# Replacing residues in a minibinder against a Pelobates pyrin domain-containing protein

Target, possibly a single domain of the protein: MARTTRGLILSALEDLLEVDFRRFKNHLNDATIITGFGPIPRGRLENADRMDTANIVYNHFSERNSLIATIITLEAIDQRSLADRLRNEIPANYQADLR

Starting minibinder, 94 residues: SSEEKAKKLVEKIAKLVEELGEDAIIRVEETFKSEEELLKALKEIIKKFPKFKKSEEFAKKAVKELFKKYPNARVEFLFSFGEGGIFIILLKKQ

Backbone model:
């Protein structure tokens, strides 16, 4: 099991079916706005495999924000189990939902 | 009003940051439904938490483009205090 942020992202992408991995890449550019960070260039993602994509996400955002971006994108493509798995890697005492 | 909603949100976030610490990750489940409402919330948040100031211009641009593309968008915030990120999450269903 990968214990680095980059490794956690890669592990999640490796568990995606090919169709869902393509959906992940599509939503990564489009569905979630992360302020202070510009969009990931579309040309970089078009032919990126799972390892390339994990590296792109990790390097585009700050360390913890790359993990959060991955979690949110997984939720957006209805991959809740994978998103929850990654969320569990963040200590629960740092996280809250405000209603 | 939108301003009152924003100020109440900021007070709630501040209390959670005191409880969770400076590395808090807070997802706001309250839905925002207009450019005006969202921009007022961002303004009050950045006033209270200056660490997000450098994100302000990107956030304003992103909000305007979002509602231009999706006029009926509904969004939530997620705040990453340790690394200063504001996520604007587009909800796909209501």

The site on this pyrin domain-containing protein had a helical surface, including Asn65, Ile68 and Ile72, and two strands. The binder's first strand paired with the target strand around Ala96, and its third with the one around Ile33. All structures and outcomes here were predicted by computer, and none was measured.

Each candidate was built from the best design so far, the current lead, and compared with it. The starting design was the first lead.

## I25L + E83K + I88V

Binder Ile25 touched target Arg64, Ile68 and Ile90, loop residue Glu83 hydrogen-bonded to target Ser62, Arg64 and Asn65, and Ile88 paired with target Ile33. The candidate was a poorer predicted binder. Lys83 merely rested against Ser62, Val88 lost the pairing, and binder Arg27 lost its salt bridge to target Glu75. Any of these losses may have mattered.

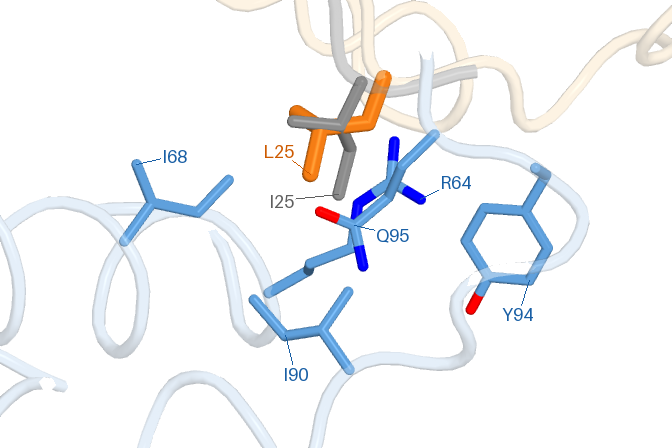
I25L near target Arg64, Ile68 and Ile90, with the old side chain gray, the new one orange and target residues blue. Only one of the repeated predictions is pictured each time, with dashes for its possible hydrogen bonds; the text counts only contacts that most of the models share.

## Y70Q + E83W

Binder loop residue Tyr70 had no stable target contact, whereas Glu83 bonded to the backbone of target Arg64 and Asn65. The modelled interaction got much weaker, and no reliable complex emerged. Tryptophan probably could not stand in for a hydrogen-bond-accepting carboxylate, although Y70Q may have contributed.

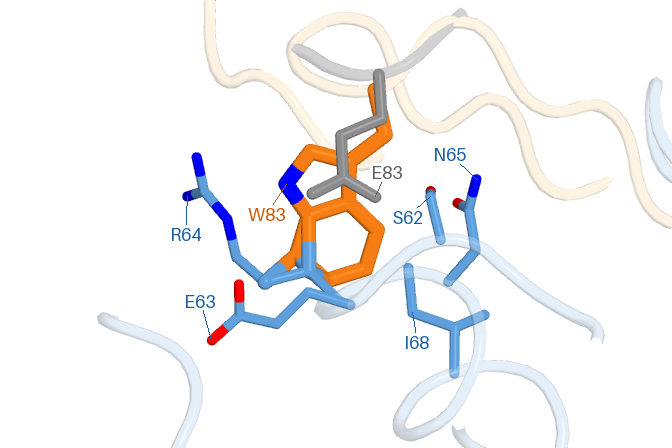
E83W beside target Ser62, Arg64 and Asn65.

## E29T + A62L + F87L

Binder Glu29 formed a salt bridge with target Arg99, Ala62 had no lasting contact, and third-strand Phe87 nestled among target Ile34, Asn65, Ile68, Ala69 and Ile72. These replacements were expected to hurt badly. Leu62 reached target Thr32, but Thr29 lost the bridge and Leu87 made no steady contact, suggesting that leucine was too small for this largely hydrophobic patch.

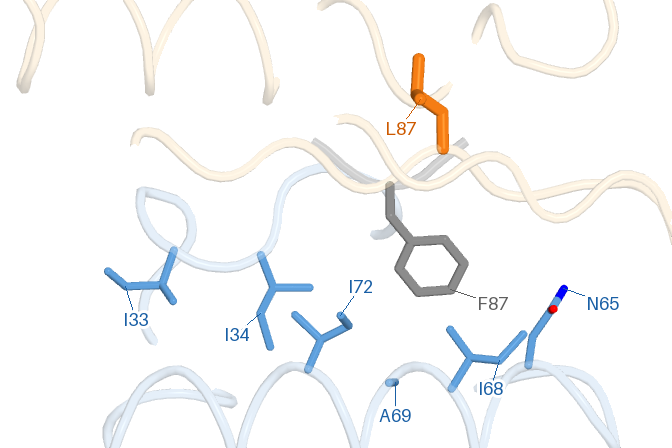
F87L among target Ile34, Ile68, Ala69 and Ile72.

## I25L + R27Y + E83T

Binder Ile25 and Arg27 paired with the target backbone around Ala96, Arg27 also bridged to target Glu75, and Glu83 bonded to target Ser62. Predicted binding was far poorer. The binder could not be placed with confidence, perhaps because two charged anchors went at once.

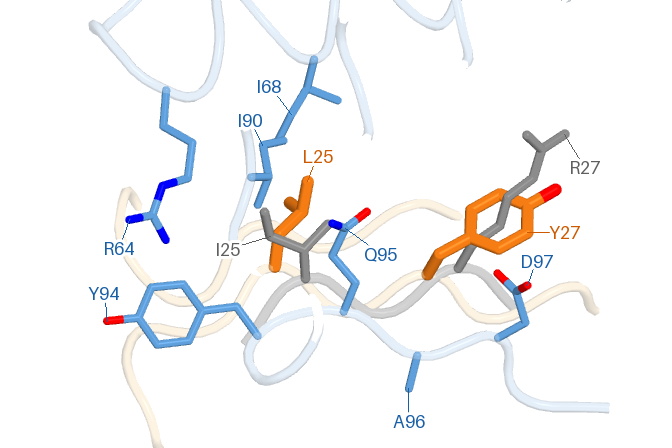
I25L + R27Y, laid onto the earlier design's pose, near target Ile68, Ile90 and Ala96.

## F87S + K92V

On the binder's third strand, Phe87 lay against target Ile34 and Ile68, while Lys92 grazed target Ala76. The result was a much poorer predicted binder with no dependable pose. A small, polar serine would probably leave the hydrophobic patch uncovered.

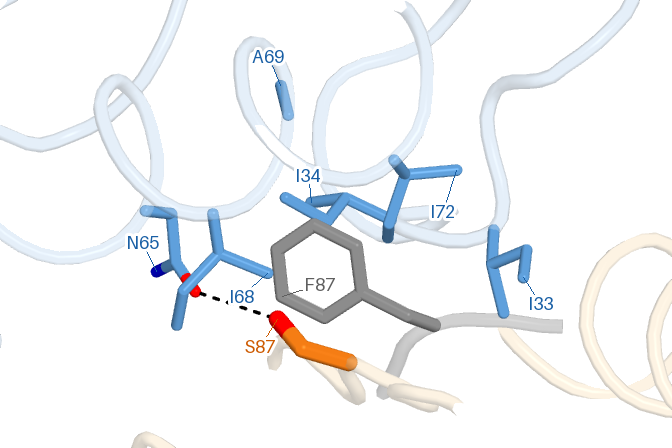
F87S facing target Ile34, Ile68 and Ile72.

## L20H + E83L + F87Y

Binder Leu20, in the first helix, touched target Tyr94, while Glu83 and Phe87 both met target Asn65. The modelled interaction weakened greatly, leaving the arrangement uncertain. Leucine cannot make glutamate's side-chain hydrogen bonds, and tyrosine's hydroxyl may have been awkward to bury.

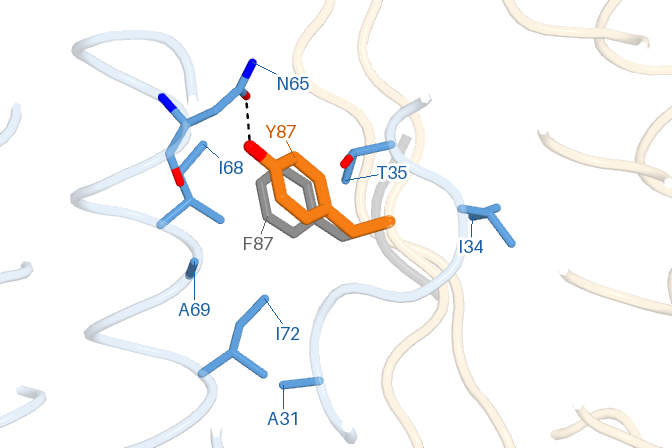
F87Y near target Ile34, Asn65 and Ala69.

## L20S + K92M

Binder Leu20 leaned on target Tyr94, and Lys92 only brushed target Ala76. The pair was expected to hurt considerably. Ser20 hydrogen-bonded to target Asn93 and Gln95, and binder Lys12 gained a salt bridge to target Asp97. However, binder Lys12 and Leu16 both left target Leu98, so new polar contacts apparently did not repay the lost packing.

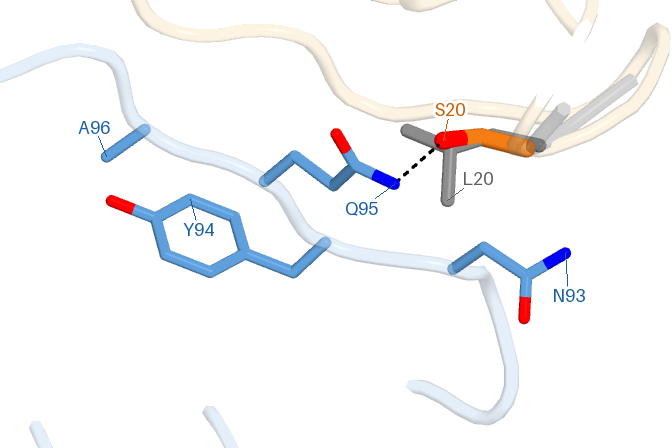
L20S beside target Asn93, Tyr94 and Gln95.

## F58Q + E83K

Phe58, in the binder's third helix, covered target Gly36, and Glu83 made its hydrogen bonds around target Ser62. This candidate was a poorer predicted binder. Gln58 bonded to the backbone of target Gly36 and Phe37, but Lys83 again lost the glutamate's bonds, plausibly the greater cost.

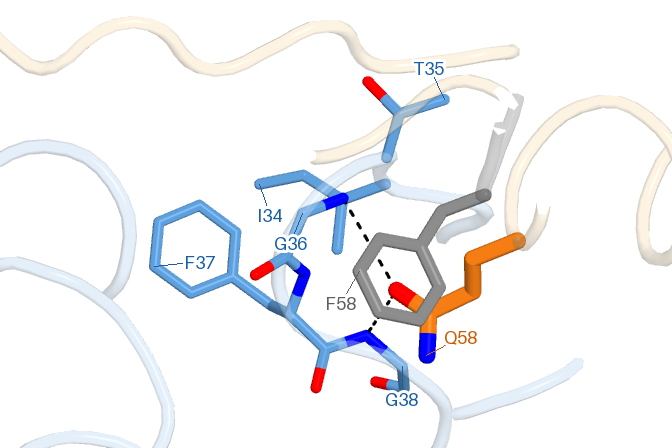
F58Q next to target Gly36 and Phe37.

## L20W + F87L

Binder Leu20 met target Tyr94, and Phe87 sat in the patch around target Ile68. With both replaced, the modelled interaction was far weaker and had no trustworthy geometry. Leucine may again have underfilled the patch, although the bulky tryptophan could also have interfered.

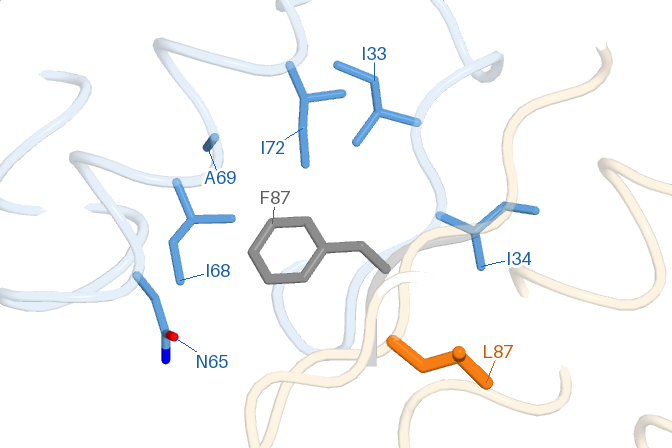
F87L against target Ile34, Ile68 and Ile72.

## R27W + F58Q + A59Y

Binder Arg27 bridged to target Glu75, Phe58 touched target Gly36, and Ala59 skimmed target Thr35. A far poorer predicted binder resulted, with no reliable placement. Losing the charge pair and adding two large rings were both possible causes.

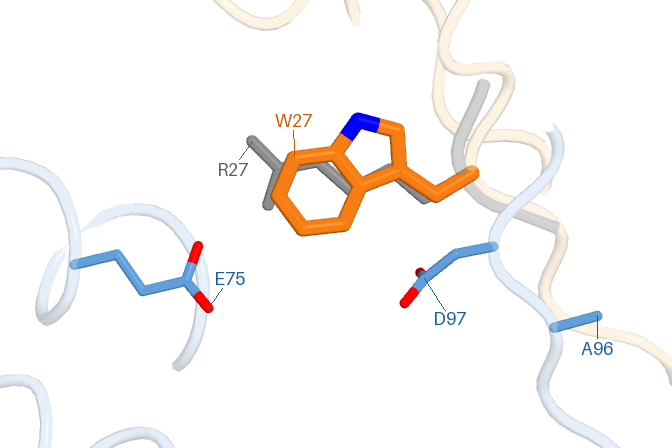
R27W, laid onto the earlier design's pose, near target Glu75, Ala96 and Asp97.

## L16R + I25M + F87R

Binder Leu16 contacted target Ala96 and Leu98, while Ile25 and Phe87 shared target Ile68. The combination was expected to hurt severely, and its contacts could not be read with confidence. Putting charged arginines against nonpolar surfaces was probably costly.

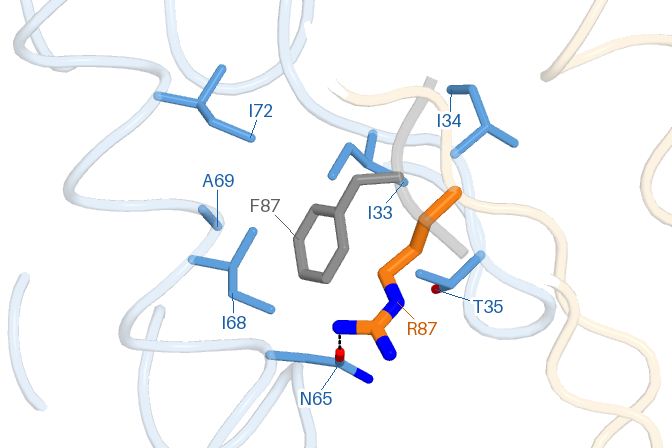
F87R among target Ile34, Ile68 and Ile72.

## A62R + I86Y + I88M

Binder Ala62 had no persistent contact, while the backbones of Ile86 and Ile88 bonded to target Thr35 and Ile33, respectively. The modelled interaction became much weaker. Arg62 reached target Ile33, Tyr86 met target Phe37, Phe61 and Asn65, and Met88 met target Ile34 and Ile72. Pairing with Ile33 passed to binder Ile89, suggesting that the strand had slipped out of register.

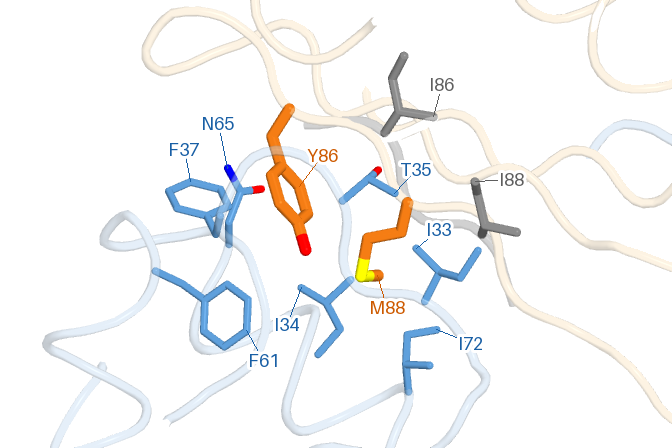
I86Y + I88M near target Ile34, Phe37, Phe61 and Ile72.

## S55N + E83T + F87I

Binder Ser55 lightly touched target Thr35 and Gly36, Glu83 bonded to target Ser62, and Phe87 occupied the hydrophobic patch. The candidate was a much poorer predicted binder, without a convincing pose. The shorter side chains at 83 and 87 may have fallen short of their partners.

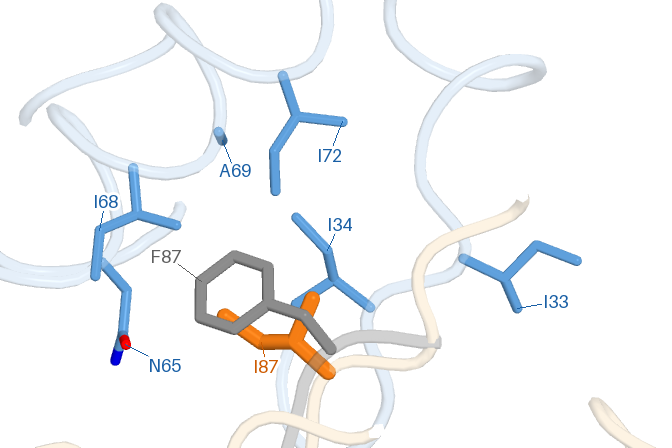
F87I facing target Ile34, Ala69 and Ile72.

## L9F + V28F

Binder Leu9, in the first helix, grazed target Leu98, and first-strand Val28 packed against it. Enlarging both was expected to hurt. Phe28 kept its contact and Phe9 had no stable one, a small difference that did not clearly explain the result.

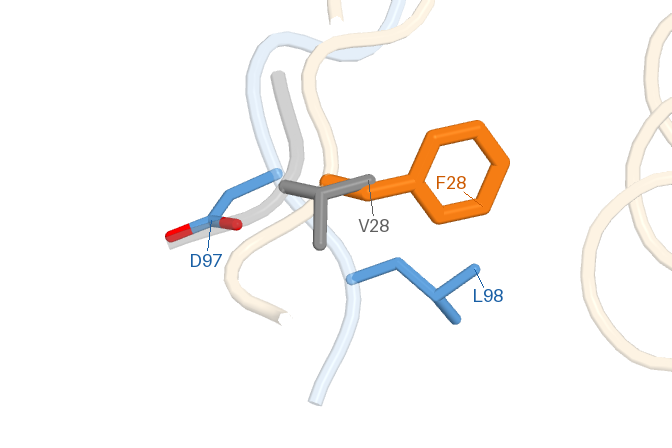
V28F beside target Asp97 and Leu98.

## S55F + L90K

Binder Ser55 sat at the edge of target Thr35 and Gly36, and Leu90 had no regular partner. Predicted binding weakened sharply. Phe55 settled on Gly36 and Lys90 bridged to target Glu75, but binder Glu76 also came near that acid, and Glu83 and Phe87 lost contacts with target Asn65. A shifted fit may have outweighed the gains.

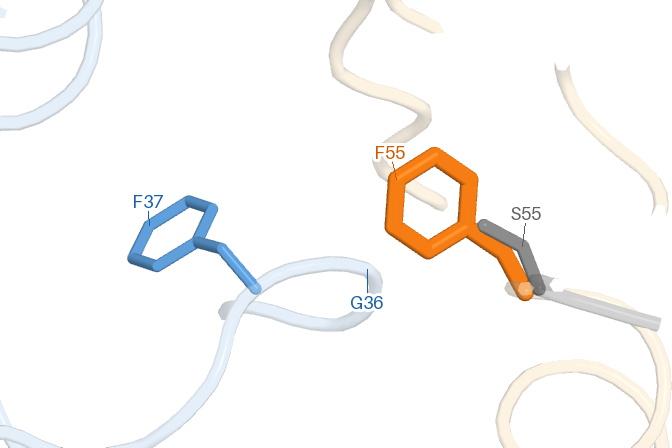
S55F near target Gly36 and Phe37, with the old binder laid onto the new pose.

## S55L + F58K + S80N

Binder Ser55 brushed target Thr35 and Gly36, Phe58 lay on Gly36, and second-strand Ser80 hydrogen-bonded to target Asn65. This was a better predicted binder, and it became the current lead with all three replacements.

Asn80 kept the bond and also touched target Ile68, while Leu55 and Lys58 made only glancing contacts. Binder Leu90 gained backbone pairing with target Ala31, though binder Asp23 lost a bond to target Arg64. The longer polar side chain and extended pairing may have helped, but no replacement was tested alone.

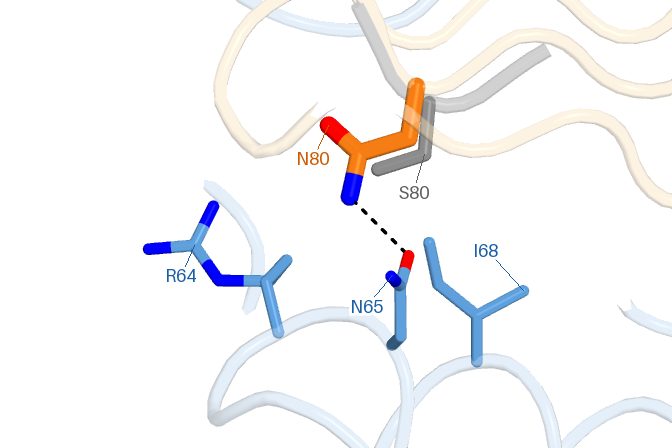
S80N beside target Arg64, Asn65 and Ile68.

## E29K + G85A

Binder loop residue Glu29 bridged to target Arg99 but lay near the like charge of target Asp97, while third-strand Gly85 scarcely reached target Asn65. The modelled interaction got stronger, and both replacements were carried forward.

Lys29 lay along target Asp97, Leu98 and Arg99 and kept the backbone pairing with Leu98, without forming a salt bridge. Ala85 brushed target Ile34, Thr35 and Asn65, while binder Glu83 gained a bond to Asn65 and Phe87 reached target Thr32. Relief of charge repulsion, a stiffer strand, or both could explain the gain.

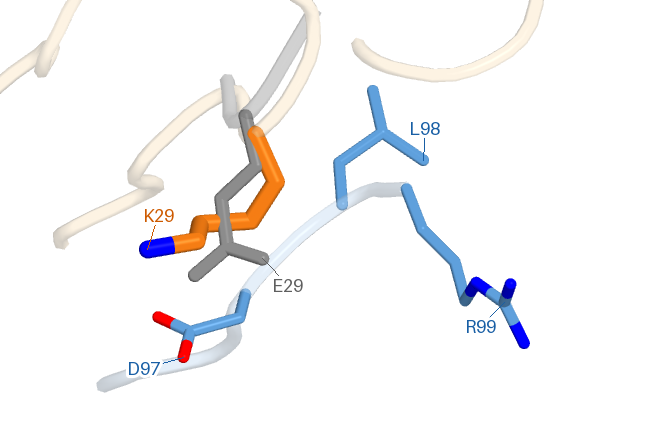
E29K alongside target Asp97, Leu98 and Arg99.

## S55L + F58K + S80N + E29K + G85A

The best design overall carried these five replacements and was a far better predicted binder than the start, with a confidently modelled interface.

Final sequence: SSEEKAKKLVEKIAKLVEELGEDAIIRVKETFKSEEELLKALKEIIKKFPKFKKLEEKAKKAVKELFKKYPNARVEFLFNFGEGAIFIILLKKQ

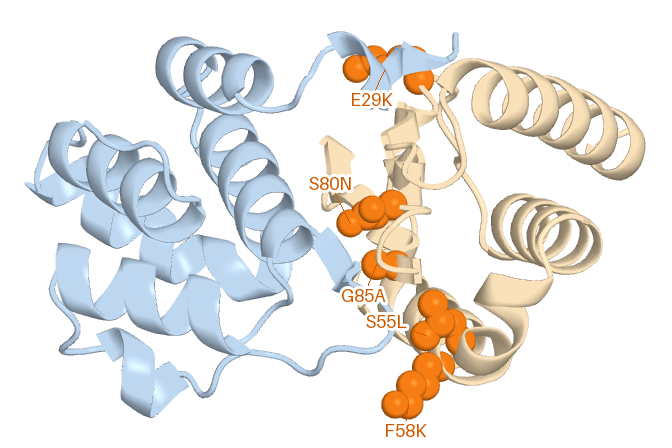
The final complex, with the target pale blue, the binder pale orange and side chains that differ from the start as orange spheres.

## What this target wants from a binder

The predictions favored backbone pairing with both target strands: binder positions 25, 27 and 29 along target Tyr94 to Leu98, and 86, 88 and 90 along target Ala31 to Thr35.

They also favored binder Phe87 in the hydrophobic patch and Glu83 bonding around target Ser62 to Asn65. Every candidate that replaced either fared worse, though always with other changes present. Supporting roles went to nonpolar Leu16, Leu20 and Ile25, and to positively charged Arg27 opposite target Glu75.

The predicted gains came with asparagine at binder position 80, lysine at 29 near target Asp97, and the accompanying Leu55, Lys58 and Ala85, whose separate contributions remained unknown. The predictions argued against smaller or more polar residues at 87, larger ones at 86 and 88 together, and new polar contacts bought at the cost of existing packing.